# A helical minibinder against an Mrr-like domain

The binder covered a surface with two parts: a helical face bearing an exposed tryptophan, and neighbouring loops rich in tyrosine and arginine. This surface belonged to a Chloroflexota protein described as a restriction system protein with an Mrr-like N-terminal domain. All structures and binding outcomes here came from a model, and none was measured.

Target sequence: MESYRFGCTPVSAYRKPLLRALMELGGSAHKNKVFDRVGAIMKDTLTEDDYQKNHEYPYSRRVRRGEHIQWRQNAAWQSHKMVEEGLLKSTSPKGVLEITEAGRLTFLEIMASNTSSPETEQP

Starting binder, 93 residues: SILEKVIDELQEAQNIVIDILNEGDKLDKEEVKEILEEAAESMKGNKSVSKKLKKLKKEVDNGMDPEQAMLKTVEETENSVEELKKILEELNQ

A model of the two together, with the target as the first chain:
């Protein structure tokens, strides 16, 4: 069973780290800062294939030169899915990611789910 | 295999569109129509996807939000990749 680019981390895996990064950054931040934080959070999850560079896409007048690392593309795609889902705002300024109230609630539910593991508390 | 090559082509087109979306610049109608036409041309080997991209170009011309068209492009290529991956897995069994 393989994902896109066979050894890359699945796109859906970026959902939680994106929410966490945004919460840590105050709910709104430039996407480069958000993705930098996501990369730090996922340091032990990212594979060698995730660090492949994509930089030769001469489409239209938007010449894409630079180092577009595969995992950052995949995180960006997940962020766009999260806008469609309503977890991130669709009206953010250029290059800014902003969490919605629904995104905050989803993150809190994730955190509550993780702390409600079967490990029952016994003092 | 031929399916693996088709999957790779779809993923390359997807990466191009994602790179453009990730730049964060406002996309206007004419730029998106150009991107969709160029992507459809690069995907001539996959007529199903190419036709869908050209349909999206027409929808932008008819008033679809340009950014929505780009998002649907990635979604369509992702769906096609998943379908082809399932076929590939069945053939490899």
């Amino acid at each position: 069973m393989e994902s896109y680019r066979f050894g890359c981390t699945p796109v859906s895996a970026y959902r939680k780290p994106l929410l966490r990064a945004l919460m840590e950054l105050g709910g709104s931040a430039h996407k480069n800062k958000v993705f930098d934080r996501v990369g730090a959070i996922m340091k032990d999850t990212l594979t060698e294939d995730d660090y492949q560079k994509n930089h030769e896409y001469p489409y239209s007048r938007r010449v894409r030169r630079g180092e577009h690392i595969q995992w950052r593309q995949n995180a960006a795609w997940q962020s766009h899915k999260m806008v469609e889902e309503g977890l991130l705002k669709s009206t953010s300024p250029k290059g800014v990611l902003e969490i919605t109230e629904a995104g905050r609630l989803t993150f809190l539910e994730i955190m509550a789910s993780n702390t409600s593991s079967p490990e029952t508390e016994q003092p | 295999s031929i399916l693996e090559k088709v999957i790779d082509e779809l993923q390359e087109a997807q990466n191009i569109v994602i790179d453009i979306l990730n730049e964060g610049d406002k996309l206007d109608k004419e730029e998106v129509k150009e991107i969709l036409e160029e992507a459809a041309e690069s995907m001539k080997g996959n007529k199903s996807v190419s036709k869908k991209l050209k349909k999206l170009k027409k929808e932008v011309d008819n008033g679809m939000d340009p950014e929505q068209a780009m998002l649907k492009t990635v979604e369509e290529t992702e769906n096609s990749v998943e379908e082809l991956k399932k076929i590939l897995e069945e053939l490899n069994q």

Binder helix 1 initially ran across both parts, while helix 2 met the loops and helix 4 met the helical face. Each candidate was made from the best design so far, called the parent sequence, and compared with it. All mutations were in the binder.

## Helix 4 opposite the target's Trp77

The first candidate changed valine 74 to glycine, which was predicted to be helpful. Valine in helix 4 had packed against the target's Trp77, whereas glycine hardly reached it, and binder Glu75 now lay against the ring. Glycine usually destabilises a helix, but removing the branched side chain may have given the tryptophan room. This candidate became the parent sequence.

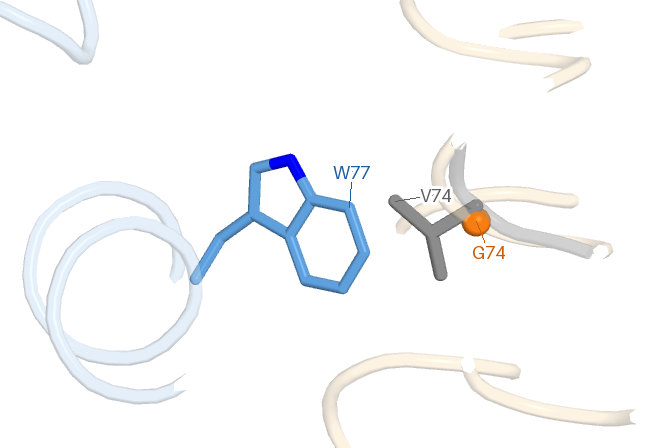
Valine 74 to glycine beside target Trp77, with the old side chain gray, the new one orange and target residues blue. Here and below, any dashes link polar atoms that lie close in one sampled model; the discussion ignores those that don't recur across predictions.

Lysine 29 to arginine with glutamate 78 to histidine was predicted to be very harmful. The model found no reliable placement for this binder. Lys29 in helix 2 had made no lasting target contact, but Glu78 had packed against and hydrogen-bonded to the target's Trp77 and formed a salt bridge with its Lys81. Losing that carboxylate was the likelier cause, though the pairing left this unproven.

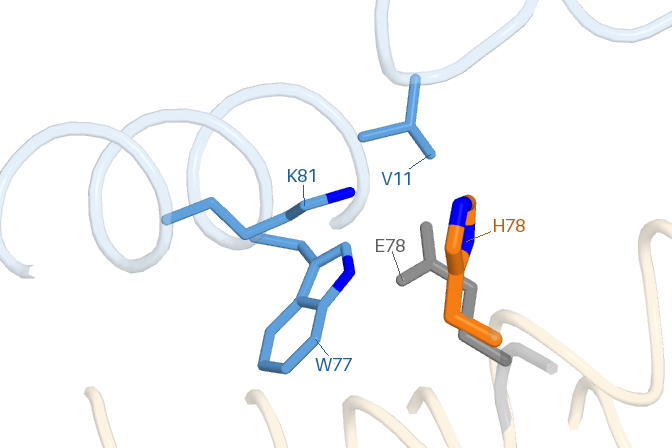
Glutamate 78 to histidine, with target Val11, Trp77 and Lys81.

The next candidate combined leucine 21 to asparagine with glutamate 78 to phenylalanine, and the prediction was strongly harmful. Again no dependable complex emerged. Leu21 in helix 1 had rested on the target's His80, so the pair removed both a hydrophobic contact and the partner of target Lys81. Either loss could have mattered.

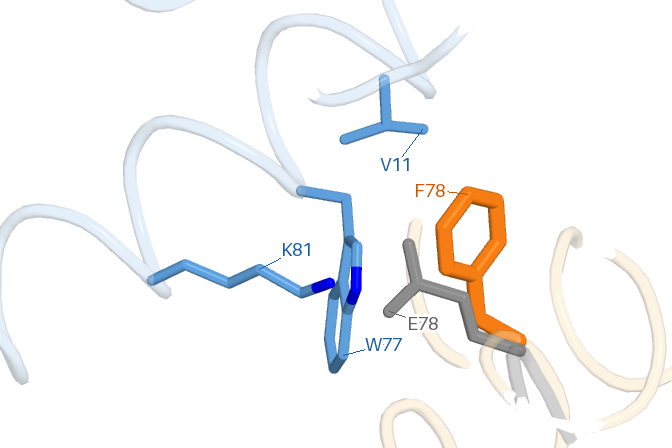
Glutamate 78 to phenylalanine, with target Val11, Trp77 and Lys81.

## The loop-facing side and the helical face

Glutamate 4 to aspartate together with glutamate 38 to lysine was predicted to be harmless, leaving the design about level. Near the start of helix 1, the shorter aspartate gave up packing on the target's Tyr4 and only grazed its Glu2 and Phe6. In helix 2, Lys38 lay against target Tyr59 as glutamate had, suggesting that charge mattered little there. Neither mutation was kept.

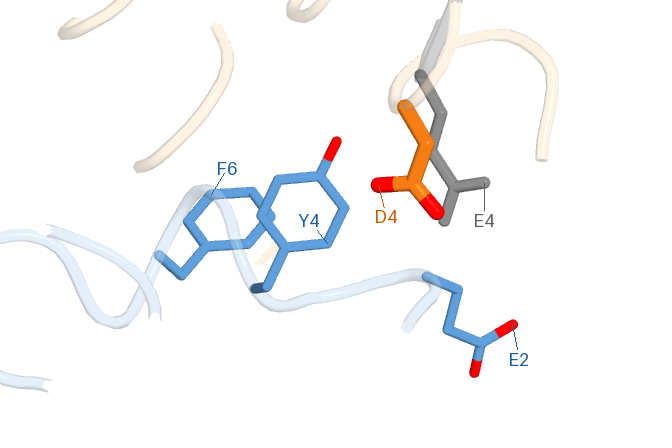
Glutamate 4 to aspartate, with target Glu2, Tyr4 and Phe6.

Aspartate 8 to asparagine, paired with glycine 74 to arginine, was predicted to be severely harmful. The binder could not be placed with confidence. Asp8 in helix 1 had formed a salt bridge with the target's Arg5, which a neutral amide could not reproduce. Arginine may also have crowded target Trp77, but the two effects could not be separated.

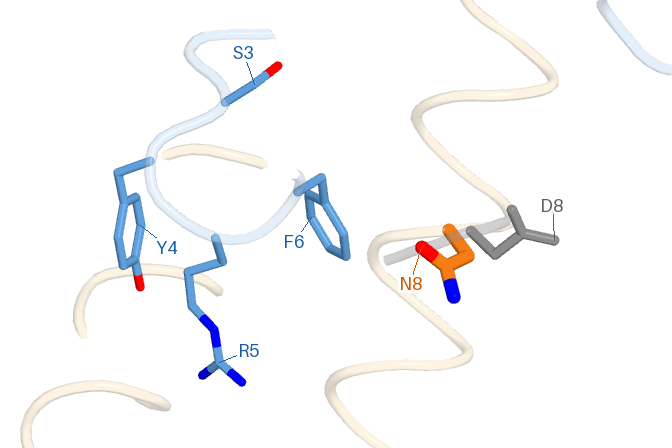
Aspartate 8 to asparagine, with target Ser3, Tyr4, Arg5 and Phe6.

Changing glutamate 34 to arginine was predicted to be neutral. In the parent sequence this helix 2 glutamate only brushed the target's Arg61, and its replacement made no persistent contact. There was apparently little to lose, and the parent sequence stood.

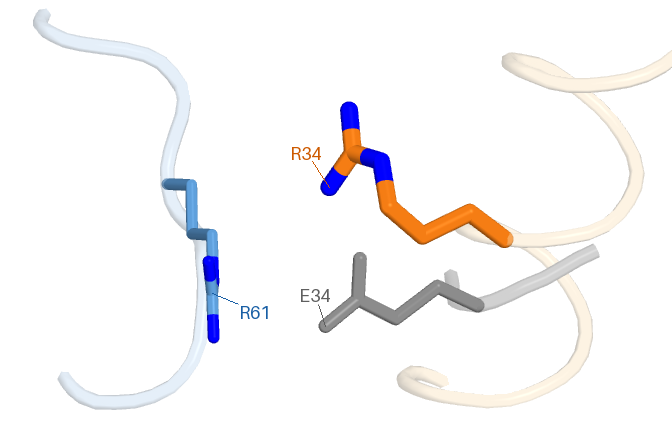
Glutamate 34 to arginine, with target Arg61.

A candidate carrying asparagine 15 to aspartate and glutamate 78 to histidine was predicted to be harmful. Asn15 in helix 1 had hydrogen-bonded to the target's Asn54 and Gln70 and packed on its Gln73. Aspartate instead paired with target Arg5, and the binder shifted. His78 still touched target Trp77 but lacked the hydrogen bond and salt bridge of glutamate. One new ion pair seemed a poor exchange for these polar contacts.

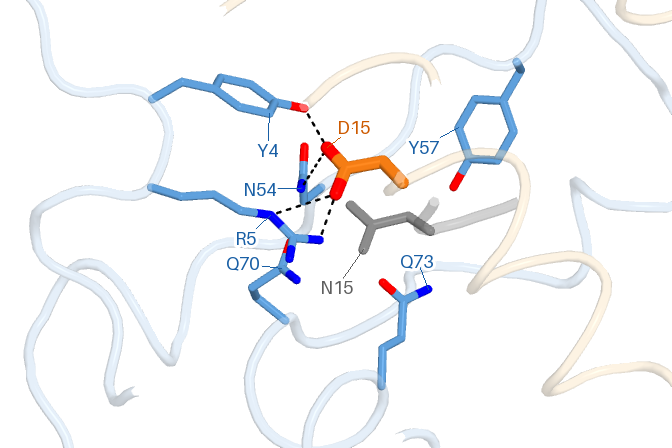
Asparagine 15 to aspartate, with target Tyr4, Arg5, Asn54, Tyr57, Gln70 and Gln73.

## Helices 1 and 4 around the tryptophan

Glutamine 14 to leucine with leucine 71 to phenylalanine was predicted to be helpful. Gln14 in helix 1 had scarcely met the target's Trp77, whereas leucine packed against it. From helix 4, Phe71 retained leucine's contacts with target Trp77 and Glu84 and also reached His80 and Lys81. Together they probably buried more of the helical face, and both entered the parent sequence.

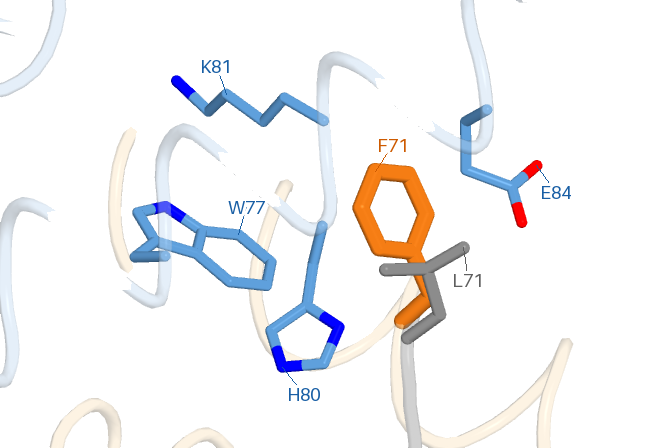
Leucine 71 to phenylalanine, with target Trp77, His80, Lys81 and Glu84.

For leucine 14 to phenylalanine with leucine 27 to alanine, the predicted effect was harmful. Phe14 still packed on the target's Trp77, while Ala27, in a binder loop, lost only a glancing contact with target Arg62. Some contacts even appeared elsewhere, so the interface offered no clear explanation.

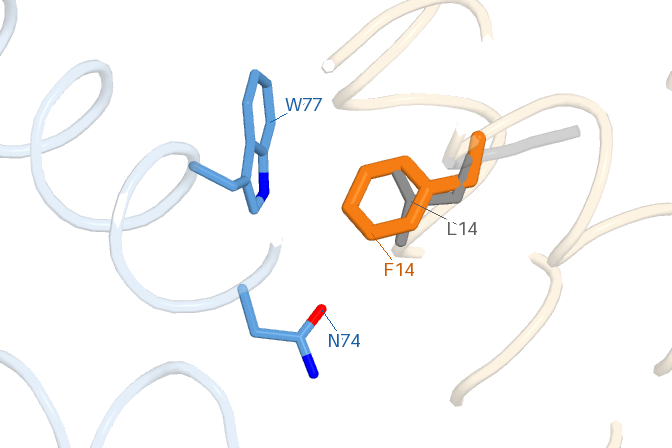
Leucine 14 to phenylalanine, with target Asn74 and Trp77.

## Helices 1 and 2 along the tyrosine loop

Glutamate 38 to phenylalanine, made alone, was predicted to be helpful. Both side chains packed on the target's Tyr59, but an aromatic ring offered a broad nonpolar surface with no charge to desolvate, which may explain the gain. Elsewhere, binder Leu21 gained contact with target Trp77, while binder Asn15 lost its hydrogen bond to target Asn54. Phe38 was carried forward.

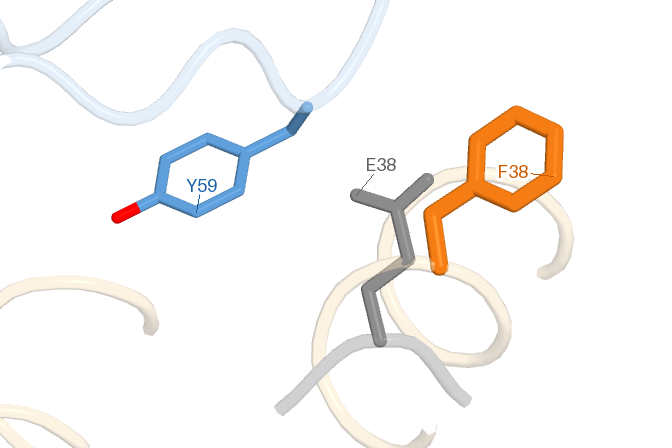
Glutamate 38 to phenylalanine beside target Tyr59, with the old binder laid onto the new pose.

Phenylalanine 38 to tyrosine plus glutamate 78 to tryptophan was predicted to be very harmful. Tyr38 preserved the packing on target Tyr59. Trp78 touched the target's Trp77 and Lys81 but lost both the hydrogen bond and the salt bridge, and the binder moved. Every candidate lacking Glu78 had fared worse, which suggested a need for its carboxylate, although each carried a second mutation.

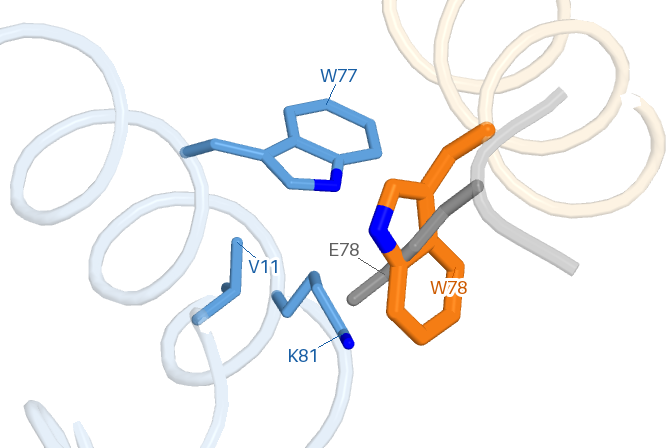
Glutamate 78 to tryptophan, with target Val11, Trp77 and Lys81.

In helix 1, glutamine 11 to tryptophan with asparagine 15 to serine was predicted to be harmful. Trp11 met the same target residues as glutamine, Arg5 and Gln70. Ser15 hydrogen-bonded to target Gln73 but lost asparagine's bond to Gln70, and the binder shifted. Serine may have been too short to span these glutamines, or tryptophan too bulky for its site.

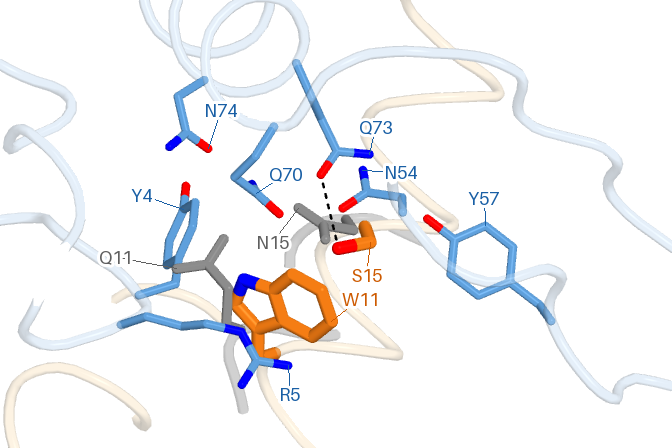
Asparagine 15 to serine and glutamine 11 to tryptophan, with target residues including Arg5, Gln70 and Gln73.

The single mutation glutamate 31 to tyrosine was predicted to be harmful. This helix 2 glutamate had both packed against the target's Arg62 and formed a salt bridge with it. Tyrosine kept only the packing, suggesting that the negative charge was the useful feature.

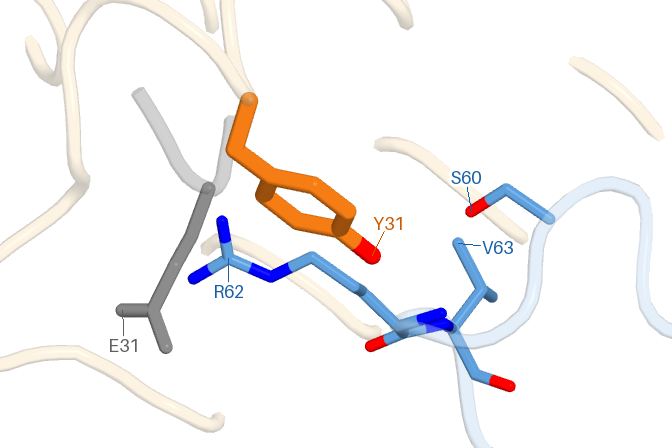
Glutamate 31 to tyrosine, with target Ser60, Arg62 and Val63.

Glutamate 12 to glutamine, combined with serine 42 to tyrosine, was predicted to be helpful. In helix 1, position 12 exchanged packing on target Tyr57 and a salt bridge with Arg65 for packing on His55. Ser42 in helix 2 had made no stable contact, whereas tyrosine lay against the target's Tyr57 and Pro58 and hydrogen-bonded to the backbone of its Glu56. Binder Asp8 and Asp19 also gained hydrogen bonds to target His55 and Tyr57, respectively. The pair seemed to grip this loop more fully and joined the parent sequence.

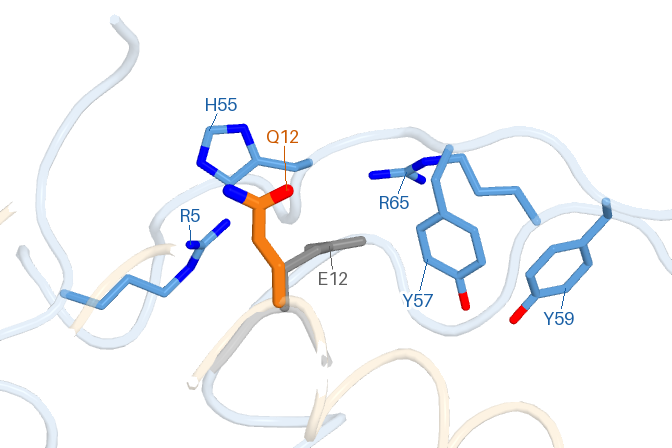
Glutamate 12 to glutamine, with target Arg5, His55, Tyr57, Tyr59 and Arg65.

## Helix 1 on the helical face

Isoleucine 18 to threonine was predicted to be harmful. Isoleucine had packed on the target's Gln73 and Trp77, and threonine touched both as well as Ala76. A smaller, polar side chain probably suited this sheltered site less well despite the added neighbour.

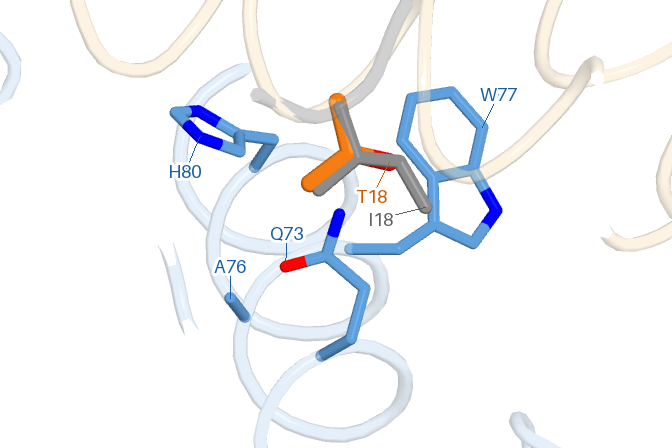
Isoleucine 18 to threonine, with target Gln73, Ala76, Trp77 and His80.

Asparagine 22 to aspartate with valine 81 to isoleucine was also predicted to be harmful. Asp22 kept the hydrogen bond to the target's His80 and added a salt bridge and a backbone hydrogen bond with its Lys31. Position 81 in binder helix 4 had no regular target contact in either form. These local contacts did not explain the decline, though binder Leu21 lost its packing on target Trp77.

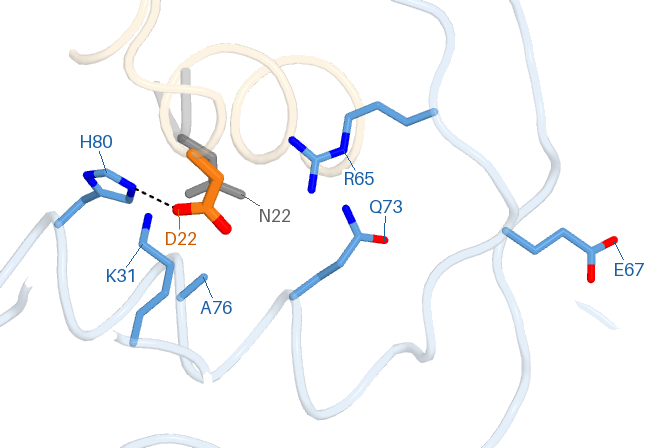
Asparagine 22 to aspartate, with target residues including Lys31 and His80.

## Helix 2 beside the target's Pro58

Replacing phenylalanine 38 with isoleucine was predicted to be harmful. By this stage Phe38 only skimmed the target's Pro58, and isoleucine only skimmed its Tyr59. However, the hydrogen bonds from binder Asp8 and Asp19 to target His55 and Tyr57 disappeared, so the ring may have helped position the loop indirectly.

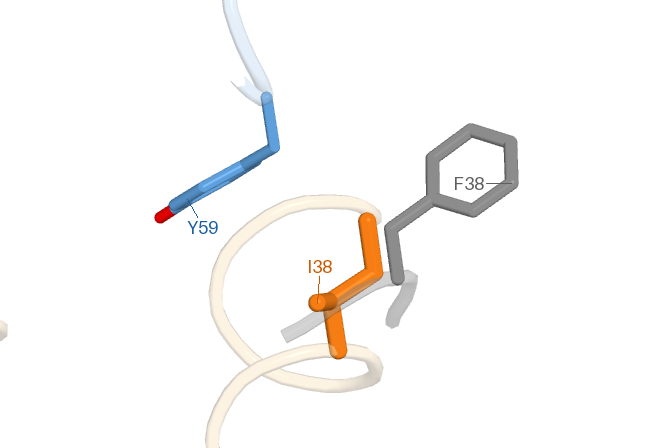
Phenylalanine 38 to isoleucine beside target Tyr59, with the old binder laid onto the new pose.

Glutamate 4 to aspartate with tyrosine 42 to tryptophan was predicted to be harmful. Asp4 lost glutamate's packing on the target's Phe6. Trp42 kept contact with target Pro58 but lost Tyr57 and the hydrogen bond to the Glu56 backbone. Because Asp4 had been tolerated in an earlier pair, losing the tyrosine was the likelier cause, though it was not tested alone.

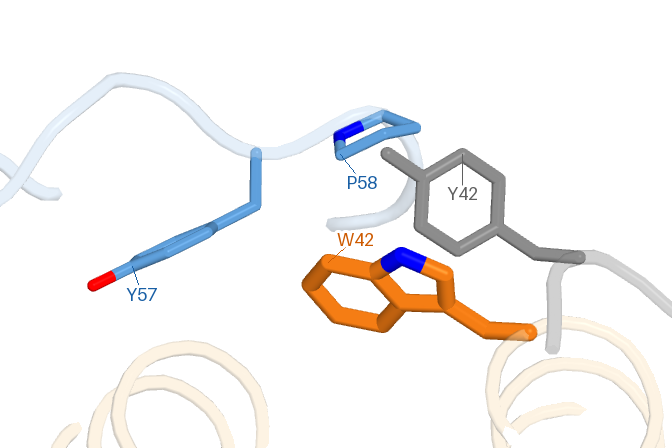
Tyrosine 42 to tryptophan beside target Tyr57 and Pro58, with the old binder laid onto the new pose.

## The assembled interface

The best design carried Gln12, Leu14, Phe38, Tyr42, Phe71 and Gly74. It was predicted to be far better than the starting binder, and its interface was modelled with confidence.

Final binder: SILEKVIDELQQALNIVIDILNEGDKLDKEEVKEILEFAAEYMKGNKSVSKKLKKLKKEVDNGMDPEQAMFKTGEETENSVEELKKILEELNQ

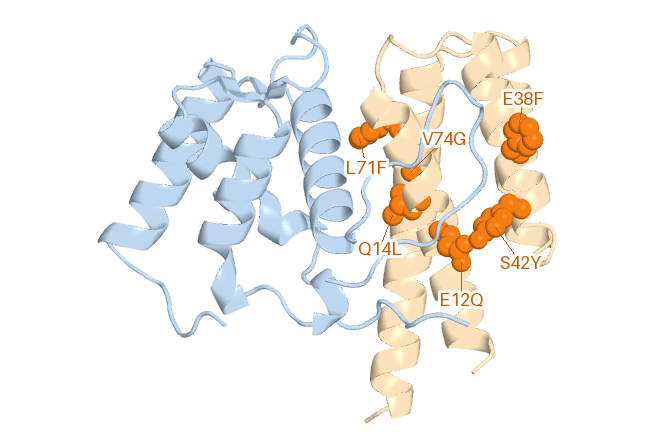
The final complex, with the target pale blue, the binder pale orange and side chains that differ from the start as orange spheres.

On the helical face, the predictions favored surrounding the target's Trp77 with hydrophobic binder residues, namely Leu14, Ile18, Leu21 and Phe71, while glycine left room at position 74. They also favored keeping binder Glu78 beside target Trp77 and Lys81, and binder Asn15 against target Gln70 and Gln73.

Along the loops, they favored phenylalanine at binder position 38, tyrosine at 42 together with glutamine at 12, and an acid at 31 opposite target Arg62. Binder Asp8 and Asp19 supplied further polar contacts.

The predictions disfavored threonine at binder position 18, tyrosine at 31 and isoleucine at 38. On evidence from paired mutations only, they also argued against an aromatic residue at 78, arginine at 74 and replacing Asn15. A new salt bridge did not by itself earn a better prediction, especially when existing hydrogen bonds or packing were lost alongside it.